# Mutating a minibinder against an anti-sigma factor antagonist

The target is an anti-sigma factor antagonist from Alphaproteobacteria.

Target sequence: MNLYAESRGGALVVSVNEERLDAAIAIRFKERMREVTSQPGGRVVLDMSQVEFLDSSGLGAVVAVMKSLTPDRRLELAGLTANVERVFRLTRMDSVFVMHENVEAALRAGLRHVG

Starting binder sequence: SKPKLDVDAVDFSDPEAVDKLVASGKYDSREILEEALKVAKERGDSEPFRRQMQAMIFNGVDLPLVNEGIRYLESQ

Predicted complex (target, then binder):
């Protein structure tokens, strides 16, 4: 399960280097997210721009990660592809997450919260 | 006889409301989703169905069934 994490602009940017986030990798995704977020830090921006497919297990895994980071670190999403964004919308999960057009937009929004 | 579930009257975005409904022992989340799906198919109104899926995903309940619901809506 391929994640790449990098601190940028006061956030931890985690890139999901997988085409599919589904039941086959949902447990590994949660494990890898726990590993890459083990260091203390600010908010976490999940870059999903390479993810072309999402099912309910994958979406549930993203929610589980959000809950595990709350309240100390916020999970925000960036770069959802059209198919993935549709799944969020169909399940009304788009009302649960802060979602950005891309990582750059997420980093600009974070600059408004000094301290 | 069991009471009819009014899926439009339940705020599925409120985990406390869902927990109360499940705690009542009259219905579980699966039964609620199945009734909401029937309403969606009959009326073409998917709002109760989507609200129930949101609650189930948020609480990690019956995710394989939720996935079938997502596939149904995608086919519409």
């Amino acid at each position: 399960m391929n994640l790449y994490a990098e601190s940028r602009g006061g956030a931890l940017v985690v890139s999901v280097n997988e085409e599919r986030l589904d039941a086959a990798i949902a447990i590994r995704f949660k494990e890898r997210m726990r590993e890459v977020t083990s260091q203390p830090g600010g908010r976490v921006v999940l870059d999903m721009s390479q993810v072309e497919f999402l099912d309910s297990s994958g979406l549930g895994a993203v929610v589980a990660v959000m809950k595990s980071l709350t309240p100390d670190r916020r999970l925000e999403l960036a770069g959802l592809t059209a198919n993935v964004e549709r799944v969020f919308r169909l399940t009304r999960m788009d009302s649960v997450f802060v979602m950005h057009e891309n990582v750059e937009a997420a980093l600009r929004a974070g600059l408004r919260h000094v301290g | 006889s069991k009471p009819k579930l009014d899926v439009d009257a339940v705020d599925f975005s409120d985990p406390e409301a869902v927990d109360k409904l499940v705690a009542s022992g009259k219905y579980d989340s699966r039964e609620i989703l199945e009734e909401a799906l029937k309403v969606a198919k009959e009326r073409g109104d998917s709002e109760p169905f989507r609200r129930q899926m949101q609650a189930m995903i948020f609480n990690g309940v019956d995710l394989p069934l939720v996935n079938e619901g997502i596939r149904y809506l995608e086919s519409q």

All structures and binding effects described here are computed, not measured.

## Step 1: I70Y

I70Y, in the binder's helix 4, is predicted to weaken binding greatly. Isoleucine rests against target S56 and T91. Tyrosine keeps T91, reaches target V87 and hydrogen-bonds to the backbone of target L54. These contacts do not explain the loss, though the ring may be too bulky here. I70 stays.

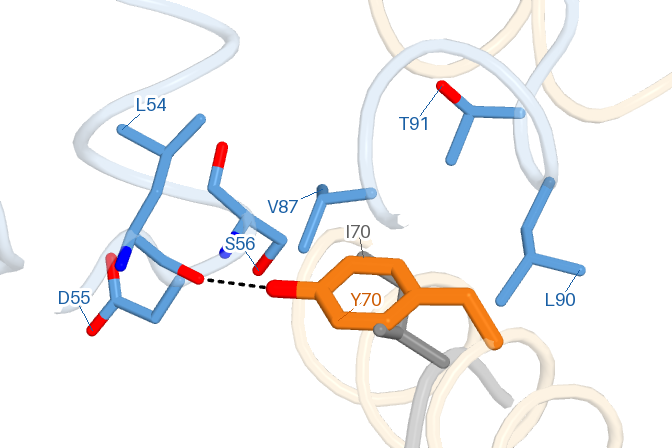
I70Y, with the old side chain gray, the new one orange, and target residues including L54, S56, V87 and T91 blue. Dashes in these pictures mark polar contacts in a single prediction; a bond that most other predictions lack is treated as absent in the text.

## Step 2: N67D/R71P

Computed binding goes down with N67D/R71P, and the pair is dropped. D67 adds a hydrogen bond to target S56 but brings negative charge near target D55. R71 only grazes target F53, so proline removes little contact, but it may distort helix 4. Either mutation could be responsible.

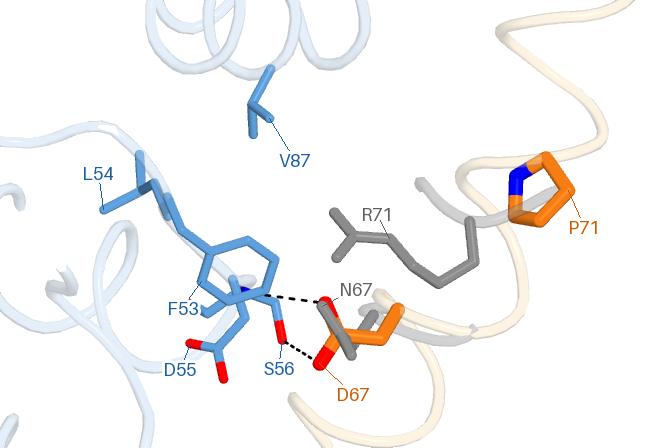
N67D/R71P beside target F53, D55 and S56.

## Step 3: N67Y

The N67Y variant is expected to be a much weaker binder and is set aside. Asparagine hydrogen-bonds with target S56, whereas the variant cannot be placed reliably on the target. A large ring may not fit this close polar contact.

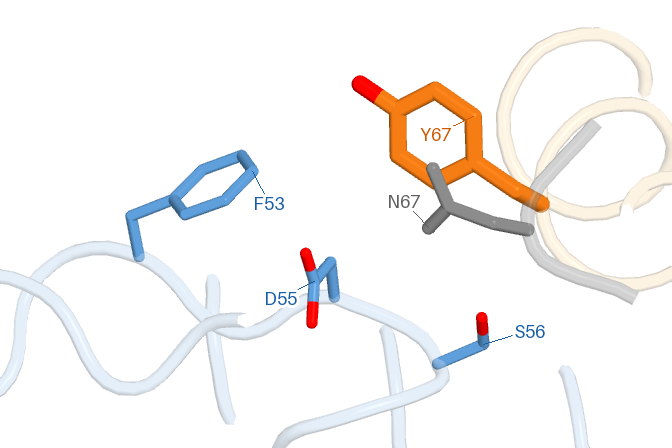
N67Y with target F53, D55 and S56.

## Step 4: P64S

P64S leaves computed binding about the same. Proline and serine alike only brush target S56 from helix 4, suggesting that this side chain contributes little. The starting sequence remains the best design so far.

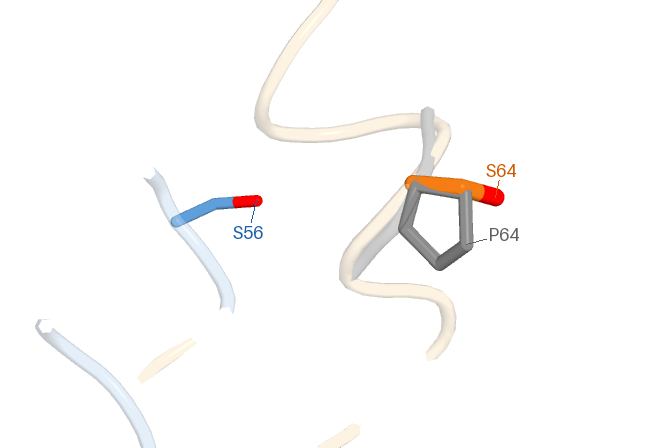
P64S near target S56.

## Step 5: N67I

N67I is expected to hurt badly, and no dependable model of the complex emerges. Isoleucine's branched, nonpolar side chain cannot replace asparagine's hydrogen bond to the backbone of target S56, a plausible cause. N67 is retained.

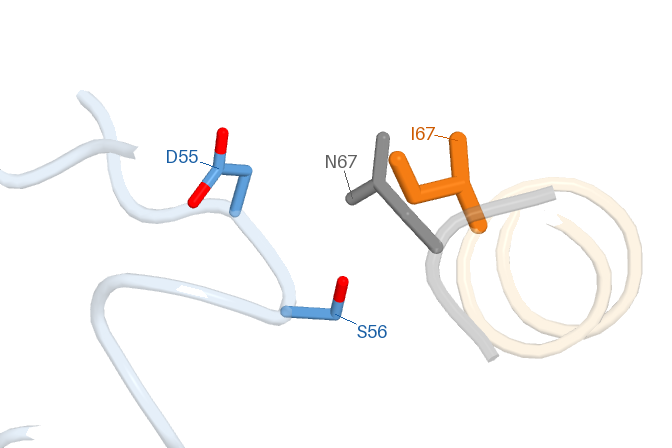
N67I beside target D55 and S56.

## Step 6: I57R

With I57R, in helix 3, computed binding goes down sharply. Isoleucine sits against target L59, T91 and M93, a largely nonpolar patch. The variant's placement is uncertain, but burying a long, charged side chain there would probably be costly. The mutation is discarded.

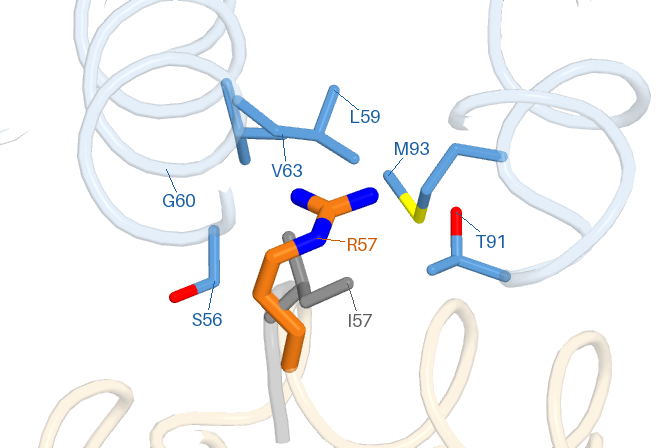
I57R laid onto the earlier design's pose, with target L59, T91 and M93.

## Step 7: M53Y/F58M/R71V

M53Y/F58M/R71V is predicted to weaken binding and is not kept. In helix 3, Y53 presses on target L90 and T91, which methionine only skims, and M58 adds target V63 and M66 to the K67 contact. V71 has no lasting partner, and binder R50 and R51 stop packing against target R92. The new contacts may not repay the lost ones, but the mutations' effects cannot be separated.

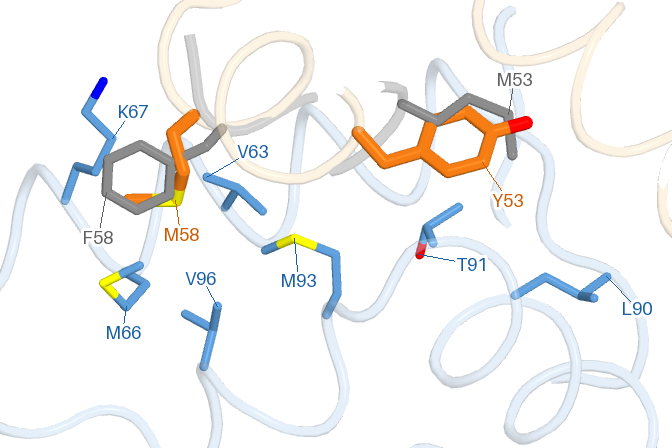
F58M and M53Y with target V63, M66, K67, L90 and T91.

## Step 8: E47Q

E47Q, in helix 3, is predicted to strengthen binding. Glutamate's salt bridge and packing with target R92 give way to a hydrogen bond from glutamine. The contacts alone do not explain the gain, although exposed salt bridges often contribute little because both charges must shed water. This variant becomes the best design so far.

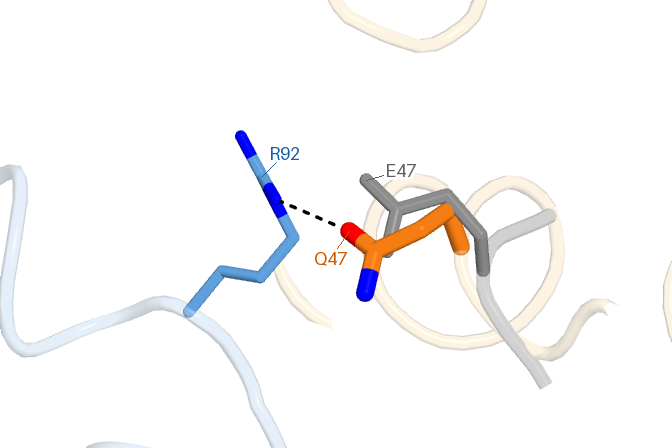
E47Q beside target R92.

## Step 9: Q54F/N67G

Q54F/N67G is expected to hurt severely, so neither mutation is kept. In helix 3, Q54 hydrogen-bonds to target S95 and the backbone of target R92. Phenylalanine loses these bonds while reaching target V96. G67 holds target S56 only through its own backbone, and glycine tends to loosen helices. Lost polar contacts at either site could explain the result.

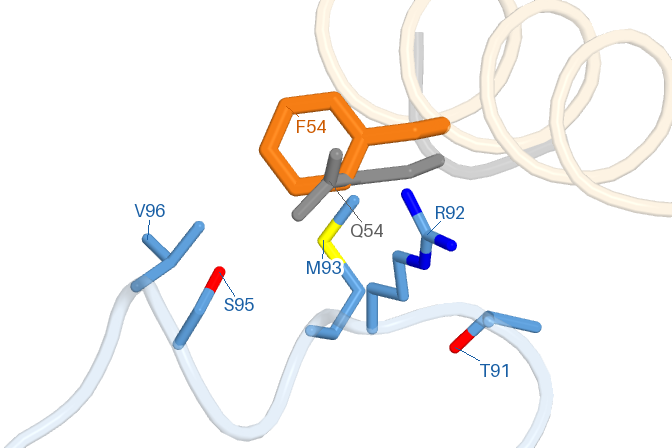
Q54F among target R92, M93, S95 and V96.

## Step 10: F58L/L63V/N67D

The F58L/L63V/N67D variant is expected to be a weaker binder and is dropped. Position 58 shifts its packing from target V63, M66 and K67 to M93 and V96. In helix 4, valine loses the packing and backbone hydrogen bond that L63 makes with target S56. D67 again gains a bond to S56 while sitting near the like-charged target D55.

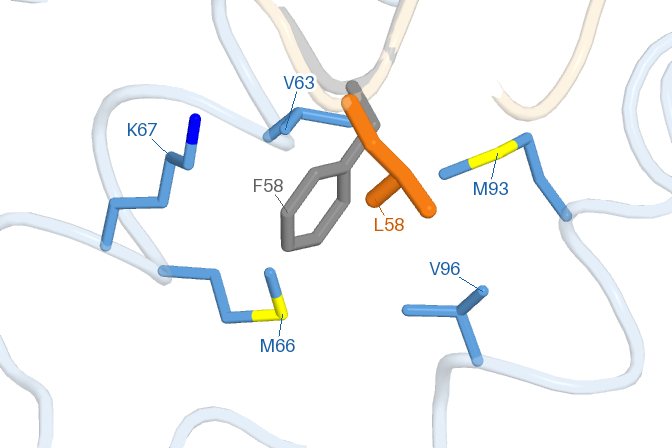
F58L with target V63, M66, K67, M93 and V96.

## Step 11: L63F/L73Y

Computed binding goes down steeply with L63F/L73Y. These helix 4 leucines lie against target S56 and L90, respectively. Aromatic rings may crowd either site, but there is no trustworthy bound arrangement to inspect. Both leucines stay.

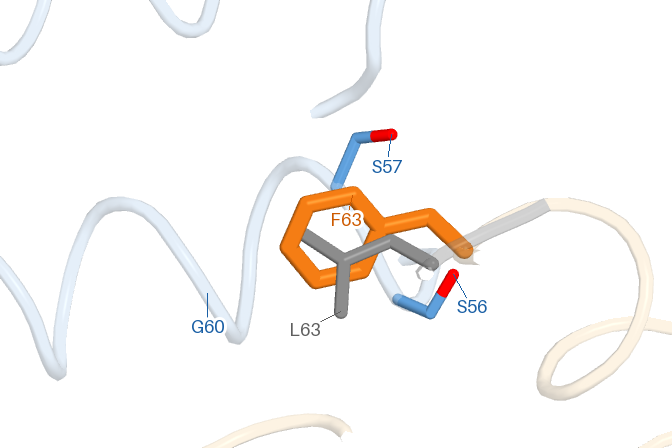
L63F near target S56, S57 and G60.

## Step 12: M53L/I57V

M53L/I57V is expected to help, and both mutations join the best design so far. L53 remains marginal, just grazing target T91. The smaller V57 keeps target L59 and M93 but gives up T91, while binder F58 loses target V63 and M66. Reduced contact does not explain a gain, though helix 3 may fit with less strain.

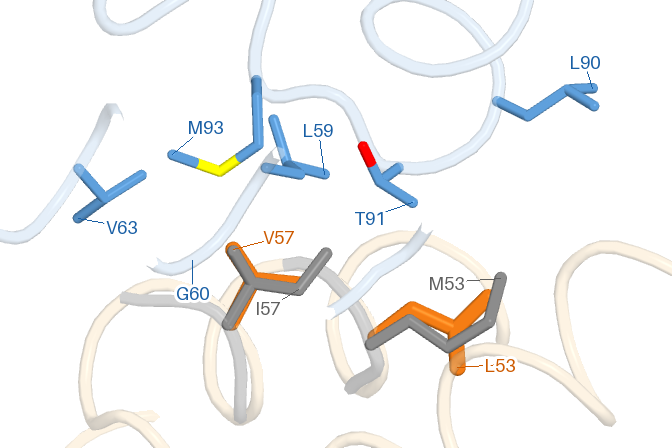
I57V and M53L with target L59, L90, T91 and M93.

## Step 13: V7A/F58L/N67D/E74M

Computed binding goes up with V7A/F58L/N67D/E74M, and all four are carried forward. Loop position 7 has no stable target contact. L58 keeps its backbone bond to target K67 and settles against the nonpolar target residues V63, M93 and V96. D67 adds its bond to target S56. In helix 4, M74 lies along target R86 and L90, which glutamate scarcely reaches.

F58L and N67D also appear in step 10, so the surrounding sequence matters. Keeping L63 or adding M74 could make the difference, but neither is tested alone.

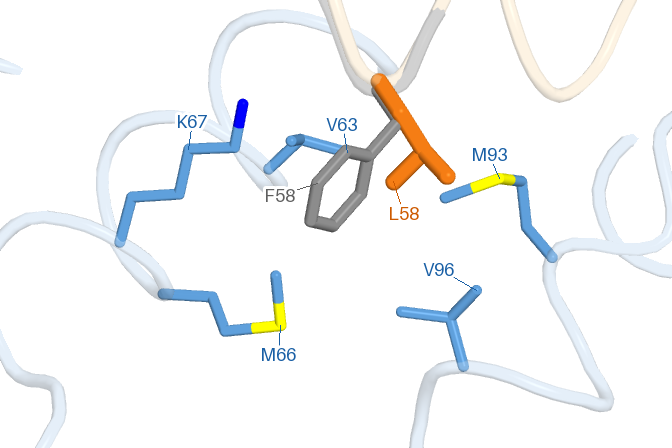
F58L among target V63, K67, M93 and V96.

## Step 14: R50K/L63S/V66L/L73S

R50K/L63S/V66L/L73S is predicted to weaken binding greatly and is discarded. From helix 3, R50 hydrogen-bonds to the backbones of target R89 and L90, whereas lysine merely leans on L90. S63 nearly loses target S56, while L66 and S73 still meet target S56 and L90, respectively. Binder Q47 and R51 also lose contacts with target R92, so the damage may have several sources.

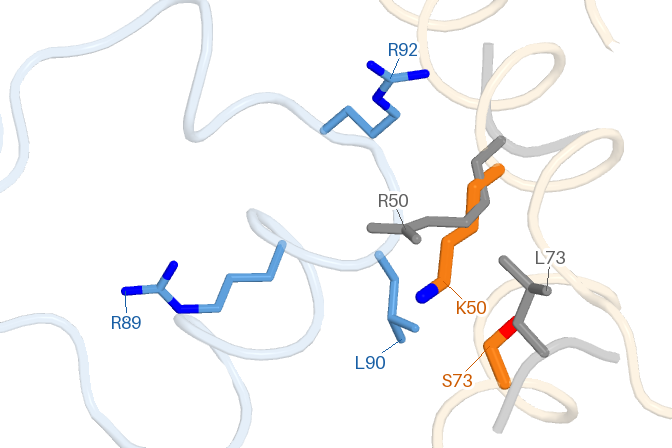
R50K and L73S beside target R89, L90 and R92.

## Step 15: L63P

L63P is expected to make little difference, so leucine stays. Proline loses the packing against target S56 but preserves the backbone hydrogen bond, suggesting that this bond matters more. Proline is also often tolerated near the start of a helix.

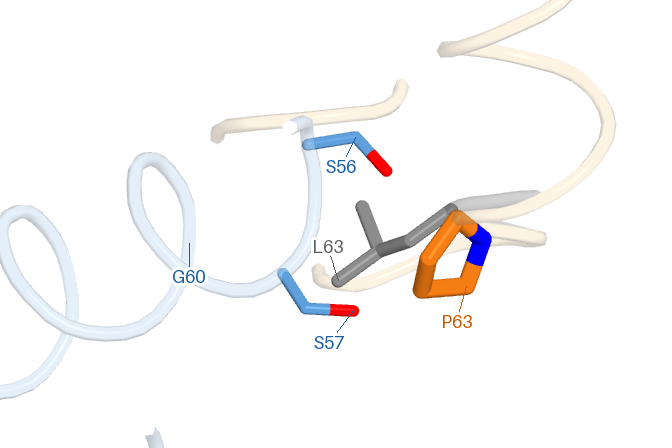
L63P with target S56, S57 and G60.

## Step 16: P15S/D19L/I32L

The P15S/D19L/I32L variant is expected to be a stronger binder and becomes the best design so far. Positions 15 and 19 lie in helix 1, and 32 in helix 2. None has a lasting target contact beforehand, and afterward only S15 brushes target R92. Binder R50 gains packing against target L90. Any benefit may be indirect, through the binder's own fold.

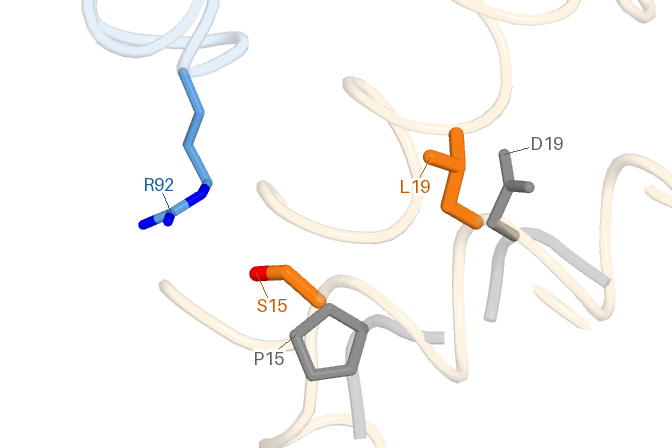
P15S and D19L with target R92.

## Step 17: R50Y/L63N

R50Y/L63N is expected to hurt greatly and is not adopted. Tyrosine still lies against target L90 and R92 but lacks arginine's bonds to the backbones of target R89 and L90. N63 keeps only the backbone bond to target S56, as the tolerated proline does. That points toward R50Y as the cause without proving it.

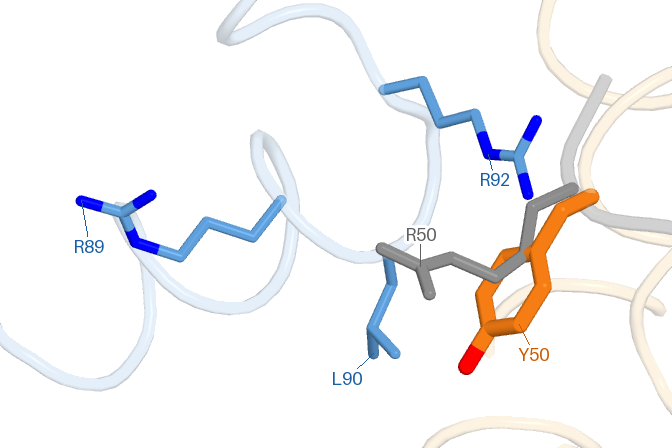
R50Y beside target R89, L90 and R92.

## The resulting design

The best design overall comes from step 16 and carries V7A/P15S/D19L/I32L/E47Q/M53L/I57V/F58L/N67D/E74M. It is expected to be a much stronger binder than the start, and its interface is modelled with confidence.

Final sequence: SKPKLDADAVDFSDSEAVLKLVASGKYDSRELLEEALKVAKERGDSQPFRRQLQAMVLNGVDLPLVDEGIRYLMSQ

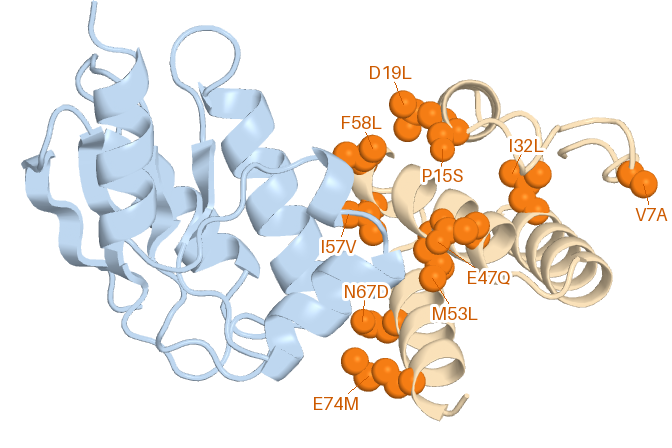
The final complex, with the target pale blue, the binder pale orange, and side chains that differ from the start as orange spheres.

## What this target wants

The predictions favor an interface carried by binder helices 3 and 4. Along target R89 to S95, they favor hydrogen-bonding side chains: binder Q47, R50 and Q54. The target's nonpolar patch of L59, V63, M93 and V96 suits modest aliphatic residues at binder 57 and 58, while binder I70, L73 and M74 supply nonpolar cover around target L90 and T91. Target S56 is held by the backbone of binder 63, by binder V66 and by a short polar residue, asparagine or aspartate, at 67.

The predictions argue most directly against arginine at binder 57, tyrosine or isoleucine at 67, and tyrosine at 70. Combined mutations also caution against replacing R50 or Q54, losing the backbone bond at 63, or placing proline deep within helix 4. Only E47Q earns its predicted gain alone, so the other retained mutations are supported as groups.